# Shaping a nanobody against a LysM domain-containing protein

The target is a LysM domain-containing protein from Cryobacterium, and the sequence here may be just one domain of it. The site spans helices and neighbouring loops, with a mixture of charged, polar and nonpolar side chains.

Target sequence: MSATTEPSGFKFEPRAFSATPRQFGKSSKPLRPAAGYSESDLRFVAAQLQHRVANVVREELLDVPMTLEGFVNSLRPPPPGMTYDRLVRIQRGETLMQIADLMNWAQQFSAIRALLADEQSWMPVDRVDPPLEVTLER

Starting nanobody (VHH): EVQLVESGGGLVQTGDSLRLSCAASGSAFSDNYAAWFRQAPGKQRELVARVNSEGSTKYADFAKVRFTISRDTAKQTVYLQMSSLRPEDTAVYYCAVLDIFPFYWGQGTQVTVSS

Predicted structure:
């Protein structure tokens, strides 16, 4: 694998870390890591949370009912960057959900707050980050 | 690109049972949520029940005991079995399928429960 083909920093497509990218955001079951990635890879951990959030958002919007476009059109004023096209890409795992997006959904739906509190559904129990022994890679 | 056709509505008596069907055509049915909603005259459309692609269900409080949602992936069909019907259940019942994008809605089927 070439270093020039890898994303720099933590900008990545979350769905690319799933063994089944087309199922991103569409299932209540956890993602399985794509070949070559571990469950403790921080990019996969982020993808797992985003996948869970995306599915819960689908469920909550359906229950209202409200389309994602309808949700965006109800915002007054819309937060900067909270556009239909961007949210669709986030739901599909094509671009990374930002913390502000997560906080928006947590304010909207108690189910998102419950998901965050149930960390076992999306985070490996024992590790978050490796120690700083890899600081020379910056 | 998903088309939905509801059937099975009609006029029934209080206490009767009725089974609604929703036939789906087009791509991606197996990956989507399927749901039944209802809308009584002058009221907002409300969820009756939903089922995801893995068979997990959710019911509105009024439906938990008396109604059952199910799906048959091979036939691309969603069912709503309604039992112990009451005049309050009178409504147009809509099938819906949700991809990540917009909902797909059927045209609705009328259910009328006479006392």
């Amino acid at each position: 694998m070439s270093a020039t083909t890898e994303p720099s920093g933590f900008k990545f497509e979350p769905r690319a870390f799933s063994a089944t990218p087309r199922q991103f955001g569409k299932s209540s079951k956890p993602l399985r890591p794509a070949a070559g990635y571990s469950e403790s890879d921080l990019r996969f951990v982020a993808a797992q949370l985003q996948h869970r959030v995306a599915n819960v958002v689908r469920e909550e919007l359906l229950d209202v009912p409200m389309t994602l476009e309808g949700f965006v059109n109800s915002l007054r004023p819309p937060p900067p960057g909270m556009t239909y096209d961007r949210l669709v890409r986030i739901q599909r795992g094509e671009t990374l959900m930002q913390i502000a997006d997560l906080m928006n959904w947590a304010q909207q739906f108690s189910a998102i707050r419950a998901l965050l509190a149930d960390e076992q559904s999306w985070m490996p129990v024992d590790r978050v980050d490796p120690p700083l022994e890899v600081t020379l890679e910056r | 690109e998903v088309q939905l056709v509801e059937s099975g509505g009609g006029l029934v008596q209080t206490g009767d049972s009725l089974r609604l069907s929703c036939a789906a055509s087009g791509s991606a049915f197996s990956d989507n949520y399927a749901a039944w909603f209802r809308q009584a005259p002058g009221k907002q459309r409300e969820l009756v029940a939903r089922v995801n692609s893995e068979g997990s269900t959710k019911y509105a409080d009024f439906a938990k005991v008396r109604f059952t949602i199910s799906r048959d992936t091979a036939k691309q069909t969603v069912y709503l079995q309604m039992s112990s019907l009451r005049p309050e259940d009178t409504a147009v019942y809509y099938c819906a399928v949700l991809d990540i994008f917009p909902f797909y809605w059927g045209q609705g089927t009328q259910v009328t429960v006479s006392s």

All structures and binding outcomes here come from computation, and none has been measured. Residues are numbered sequentially along each chain, not by an antibody scheme. Each variant is built on and compared with the template, the best design so far, which at first is the starting nanobody.

## Around the target's serine- and lysine-rich loop

What happens if the binder's CDR2 takes the substitution glutamate 54 to aspartate?

Result: Predicted binding is weaker. Glu54 hydrogen-bonds to the target's Ser27 and Ser28 and rests against Lys29. Aspartate keeps the charge on a shorter side chain, but the variant cannot be placed reliably on the target, so the cause is unclear.

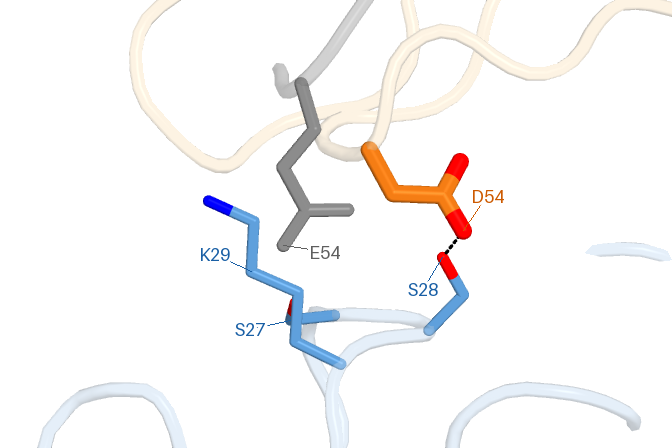
Glutamate 54 to aspartate, with the old side chain gray, the new one orange, and the target's Ser27, Ser28 and Lys29 blue. These views use one predicted model apiece and draw its polar contacts as dashes; the discussion ignores those that don't recur across predictions.

How does the binder respond to changing aspartate 99 to tyrosine, in CDR3?

Result: It is expected to be a much weaker binder. Asp99 forms a salt bridge with the target's Lys26, which a neutral ring cannot do. That loss may be responsible, though the variant's bound position is uncertain.

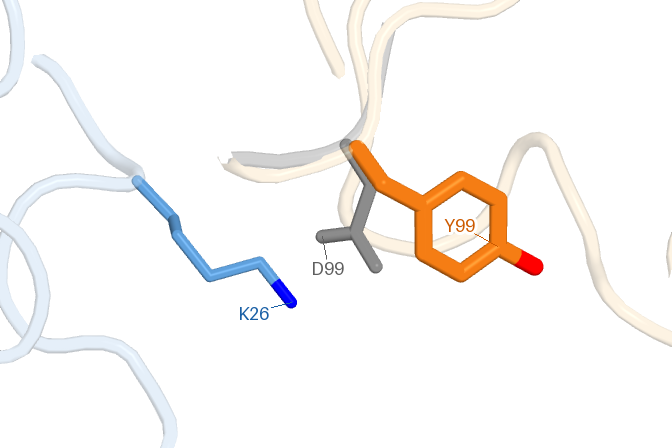
Aspartate 99 to tyrosine, beside the target's Lys26.

And in CDR1, what comes of aspartate 31 to threonine?

Result: Predicted binding weakens. Asp31 hydrogen-bonds to the target's Gln23. Threonine's hydroxyl may be a poorer partner for that amide than a carboxylate, but there is no dependable structure to check.

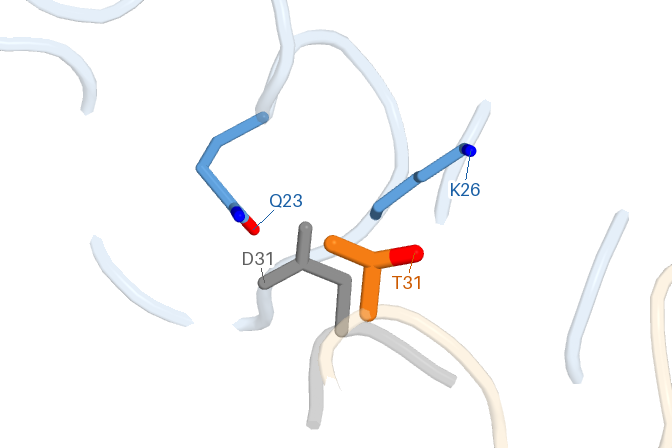
Aspartate 31 to threonine, near the target's Gln23 and Lys26.

## CDR3 and the surface around the target's Leu62

What does the substitution leucine 98 to tyrosine do to the binder?

Result: A weaker binder is expected. Leu98 lies against the target's Arg58 and Leu62, and its backbone hydrogen-bonds to Arg58. The variant settles into no clear arrangement; perhaps the ring is too bulky for this space.

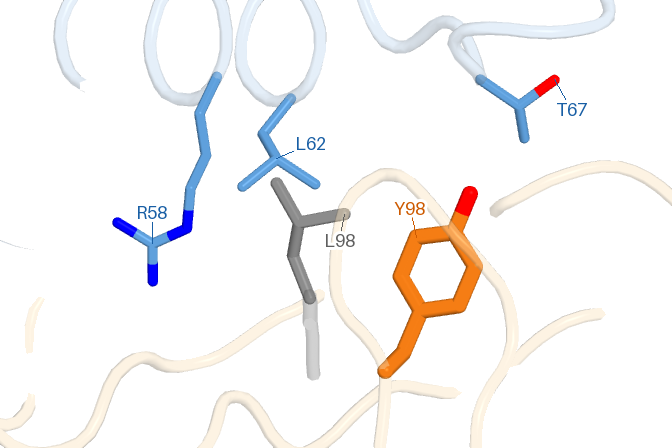
Leucine 98 to tyrosine, with the target's Arg58, Leu62 and Thr67.

Further along CDR3, what about phenylalanine 103 to isoleucine?

Result: Predicted binding is much stronger, and this variant becomes the template. Phe103 touches the target's Leu62, Pro65 and Met66, whereas Ile103 sits against Leu62 and Thr67. Elsewhere, the binder's Asn52 gains a hydrogen bond to the target's Ser28, its Ala35 and Arg50 leave Leu62, and its Leu98 loses the backbone bond to Arg58. A smaller nonpolar side chain may let the whole binder seat itself more comfortably.

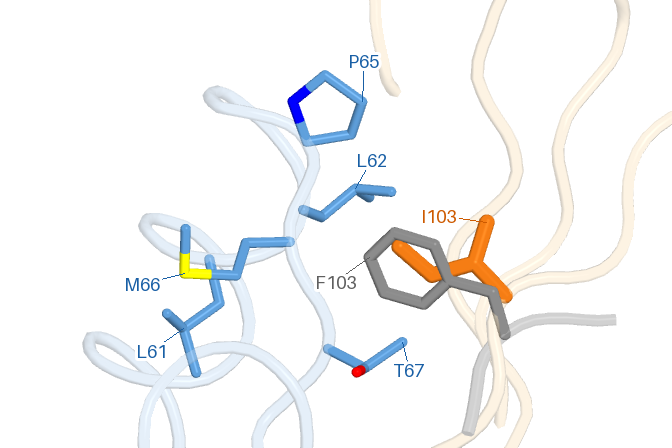
Phenylalanine 103 to isoleucine, among the target's Leu62, Pro65, Met66 and Thr67.

With Ile103 in place, how does leucine 98 to phenylalanine fare?

Result: Predicted binding is far weaker. The template's Leu98 still meets the target's Arg58 and Leu62, while the variant has no trustworthy placement. Since phenylalanine lacks tyrosine's hydroxyl, the ring itself is the likely trouble in both.

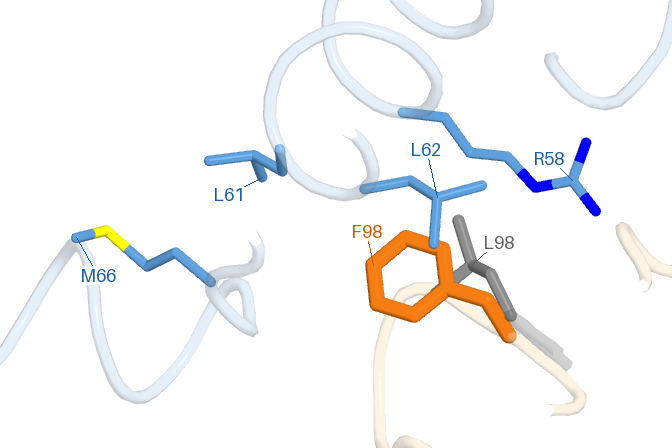
Leucine 98 to phenylalanine, with the target's Arg58, Leu61, Leu62 and Met66.

What if the substitution is leucine 98 to isoleucine?

Result: This is expected to be a much weaker binder. Ile98 keeps contact with the target's Leu62 but not Arg58, and the binder's Ile103 comes off Leu62. In exchange, the binder's Arg50 touches Leu62 and its Asp99 pairs with the target's Lys26. Isoleucine matches leucine in size but branches nearer the backbone, so shape appears to matter here.

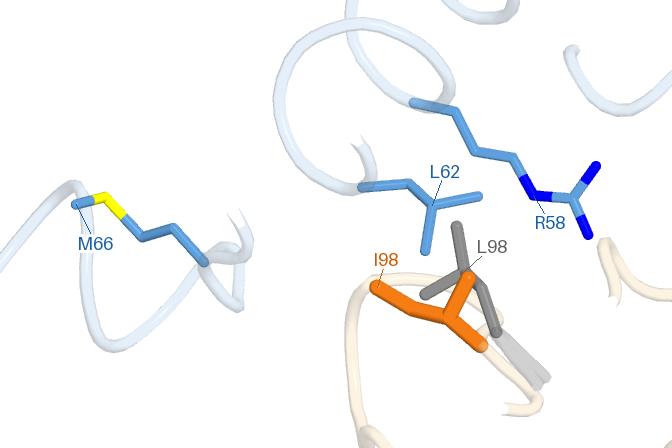
Leucine 98 to isoleucine, with the target's Arg58, Leu62 and Met66.

## Across the target's loop and helical faces

Back in the binder's CDR2, what follows from asparagine 52 to glycine?

Result: Predicted binding is about the same, and the template keeps Asn52. The hydrogen bond to the target's Ser28 disappears and glycine makes no lasting contact, while the binder's Phe101 picks up the target's Arg92. The lost bond seems either dispensable or offset.

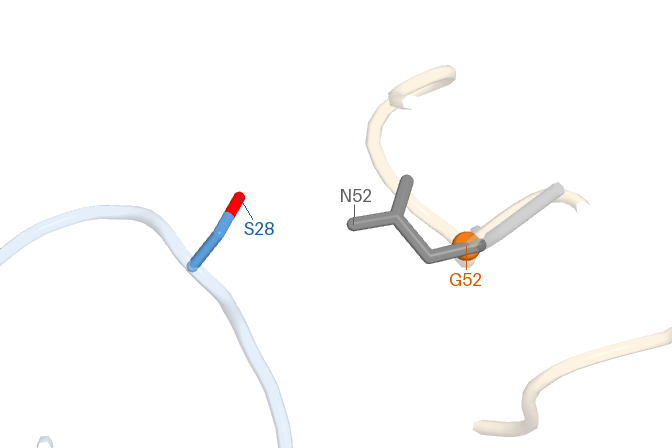
Asparagine 52 to glycine, beside the target's Ser28.

What would you expect of phenylalanine 101 to tyrosine, in CDR3?

Result: The prediction is for much weaker binding. Phe101 nestles against the target's Leu68, Val88 and Gln91. Burying a hydroxyl without a hydrogen-bond partner is costly, which could be the problem here, although the variant's position is unresolved.

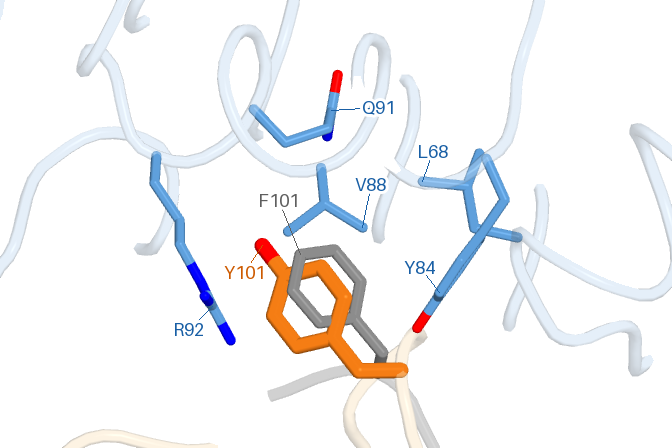
Phenylalanine 101 to tyrosine, among the target's Leu68, Tyr84, Val88, Gln91 and Arg92.

How does tyrosine 33 to histidine play out in CDR1?

Result: The variant is expected to be a weaker binder. Tyr33 hydrogen-bonds to the target's Asn55 and Glu59 and leans on Glu59 and Leu62. His33 touches Arg58 and Glu59 without those bonds, possibly because it has less reach. Contacts also shift at the binder's Glu54, Asp99 and Ile100, so the effect may not be purely local.

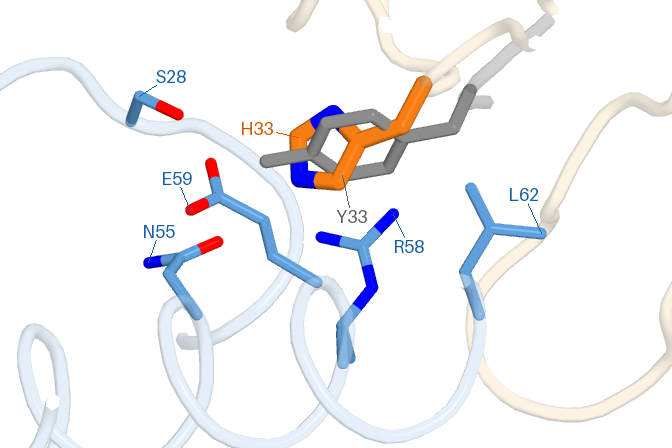
Tyrosine 33 to histidine, with the target's Asn55, Arg58, Glu59 and Leu62.

What is the effect of arginine 50 to asparagine, in CDR2?

Result: Predicted binding becomes far weaker. Arg50 lies along the target's Glu59 and Asp63 and forms salt bridges with them. No reliable complex emerges for the variant, but a short, neutral side chain presumably leaves these acids poorly matched.

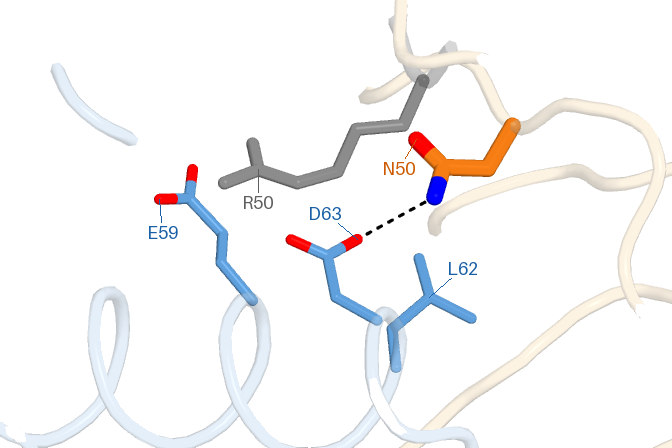
Arginine 50 to asparagine, with the target's Glu59, Leu62 and Asp63.

On the template carrying Ile103, what does glutamate 54 to aspartate do?

Result: Predicted binding is stronger, and Asp54 joins the template. Glu54 here hydrogen-bonds to the target's Ser27 and touches Ser27 and Lys29; Asp54 instead rests on Ser28 and bonds to it through its own backbone. The binder's Ser53 gains a bond to Ser28's backbone, while its Ile100 and Phe101 reach the target's Lys26 and Arg92, respectively. Its Asn52 lets go of Ser28, and its Tyr33 of Leu62.

The same substitution weakens predicted binding in the starting nanobody, which differs only at position 103. A change in CDR3 may thus alter how CDR2 meets the target.

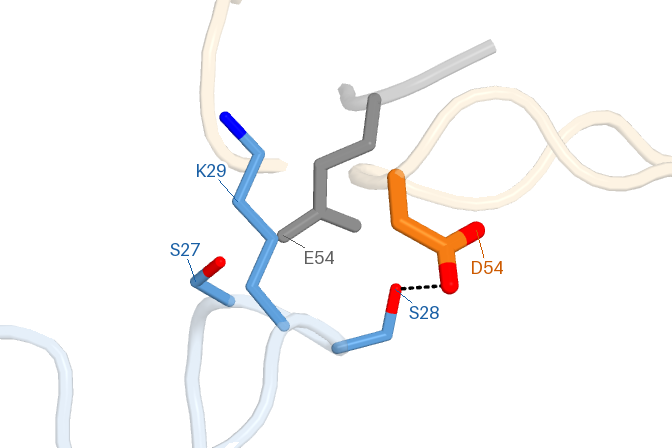
Glutamate 54 to aspartate, beside the target's Ser27, Ser28 and Lys29.

## CDR3 among charged and nonpolar neighbours

What happens when the binder goes from isoleucine 100 to aspartate?

Result: A much stronger binder is expected, and it becomes the template. Ile100 touches the target's Lys26 and bonds through its backbone to Arg58. Asp100 forms salt bridges with Lys26, Arg58 and Arg92. Giving this basic cluster a polar partner probably outweighs the hydrogen bonds lost at the binder's Tyr33, Ser53 and Asp99. The binder's Asp54 also adds bonds to the target's Ser27 and Ser28, and its Tyr33 now touches Lys26.

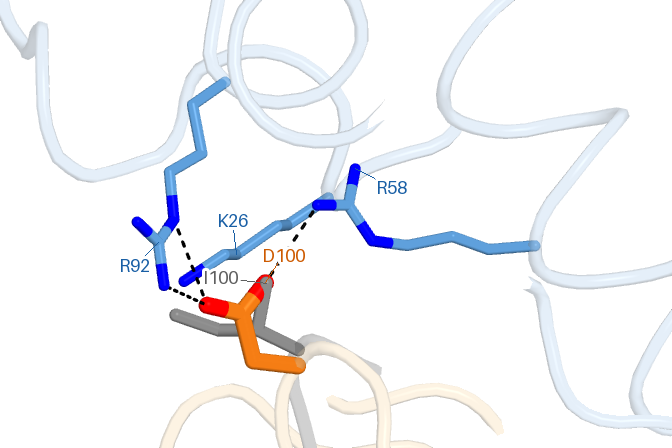
Isoleucine 100 to aspartate, among the target's Lys26, Arg58 and Arg92.

Where does isoleucine 103 to tyrosine take the binder?

Result: Predicted binding is much weaker. Like Ile103, Tyr103 contacts the target's Leu62, Met66 and Thr67, and it adds hydrogen bonds to the backbone of Leu61, Leu62 and Met66. The contacts do not explain the outcome, though the comparison with Phe103 suggests that rings fit poorly here.

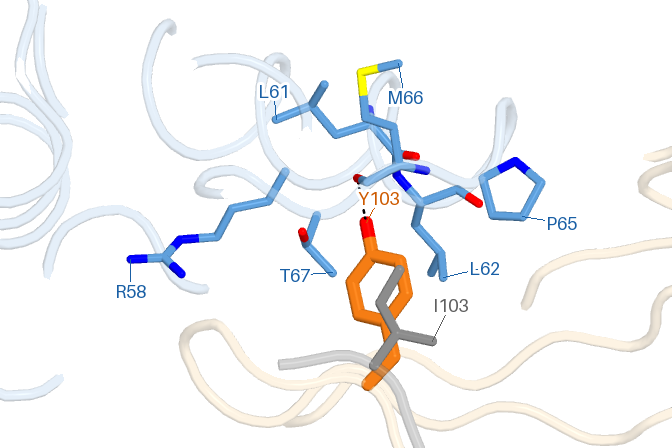
Isoleucine 103 to tyrosine, with the target's Leu61, Leu62, Met66 and Thr67.

And isoleucine 103 to glutamine?

Result: This too is expected to be a far weaker binder. Gln103 touches the target's Thr67 and hydrogen-bonds to Met66's backbone, but gives up isoleucine's packing against Leu62 and Met66. The binder's Phe37 and Arg50 also leave Leu62, and its Asp31 loses the target's Gln23. A polar amide seems a poor replacement for nonpolar contact.

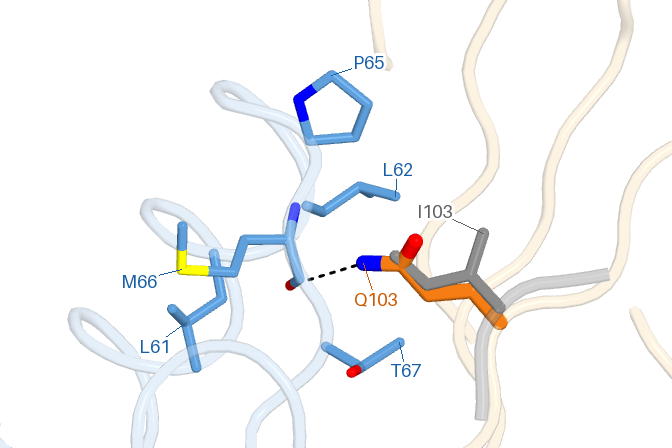
Isoleucine 103 to glutamine, with the target's Leu62, Met66 and Thr67.

What does the binder make of aspartate 100 to tyrosine?

Result: Predicted binding is essentially unchanged, so Asp100 stays. In place of the salt bridges, Tyr100 lies against the target's Gly25, Lys26 and Arg92, hydrogen-bonds to Phe24's backbone, and bonds through its own backbone to Arg58. Contacts rearrange at the binder's Tyr33, Ser53 and Asp54 as well. Packing combined with hydrogen bonding can apparently stand in for charge pairing.

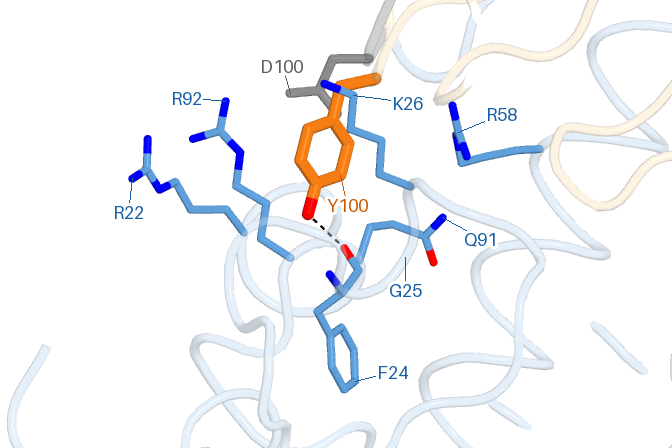
Aspartate 100 to tyrosine, with the target's Phe24, Gly25, Lys26, Arg58 and Arg92.

Next door in CDR3, how does phenylalanine 101 to valine compare?

Result: Weaker binding is predicted, and the template retains Phe101. The ring spans the target's Arg58, Leu68, Val88, Gln91 and Arg92, whereas valine reaches only Val88. Valine is probably too small to cover this patch, and new hydrogen bonds from the binder's Tyr33 and Ser53, among other shifts, do not make up the difference.

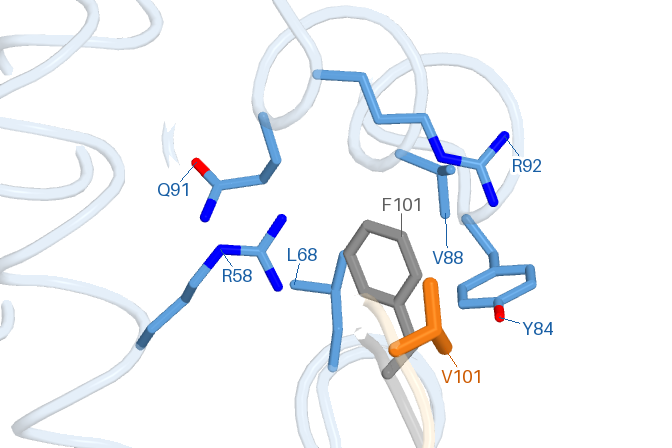
Phenylalanine 101 to valine, among the target's Arg58, Leu68, Val88, Gln91 and Arg92.

## The interface as a whole

The best design carries phenylalanine 103 to isoleucine, glutamate 54 to aspartate and isoleucine 100 to aspartate. It is expected to be a much stronger binder than the starting nanobody, and its interface is modelled with confidence.

Final sequence: EVQLVESGGGLVQTGDSLRLSCAASGSAFSDNYAAWFRQAPGKQRELVARVNSDGSTKYADFAKVRFTISRDTAKQTVYLQMSSLRPEDTAVYYCAVLDDFPIYWGQGTQVTVSS

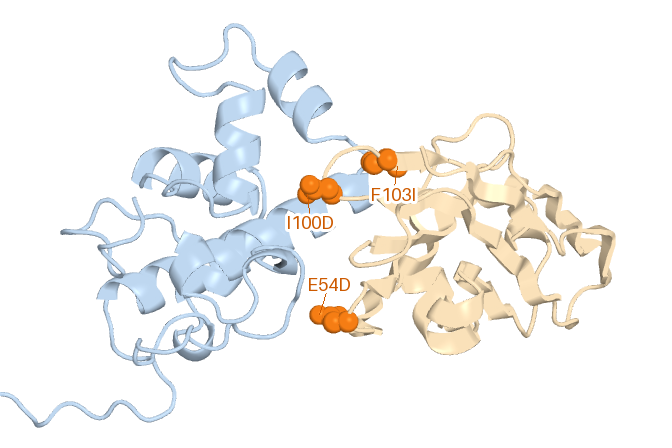
The final complex, with the target pale blue, the binder pale orange and the side chains that differ from the start as orange spheres.

So what does this target want from a binder? In CDR3, the predictions favor aliphatic side chains against the target's Leu62: leucine at 98 and isoleucine at 103. They favor phenylalanine at 101, over the target's Leu68 and Val88. Position 100 does best when it engages the target's Lys26, Arg58 and Arg92, as aspartate and tyrosine do about equally well.

Elsewhere, they favor keeping the binder's Arg50 opposite the target's Glu59 and Asp63, and its Tyr33 and Asp31 as hydrogen-bond partners. Aspartate is preferred at 54 once Ile103 is present, and position 52 tolerates glycine. The binder's Phe37, Leu47, Lys58 and Trp105 also contact the target, but remain untested.

The predictions argue against rings at 98 or 103, isoleucine at 98, glutamine at 103, tyrosine at 99, and either a hydroxyl or a much smaller side chain at 101. They also caution against assuming that extra hydrogen bonds help, or that a substitution behaves alike on every template.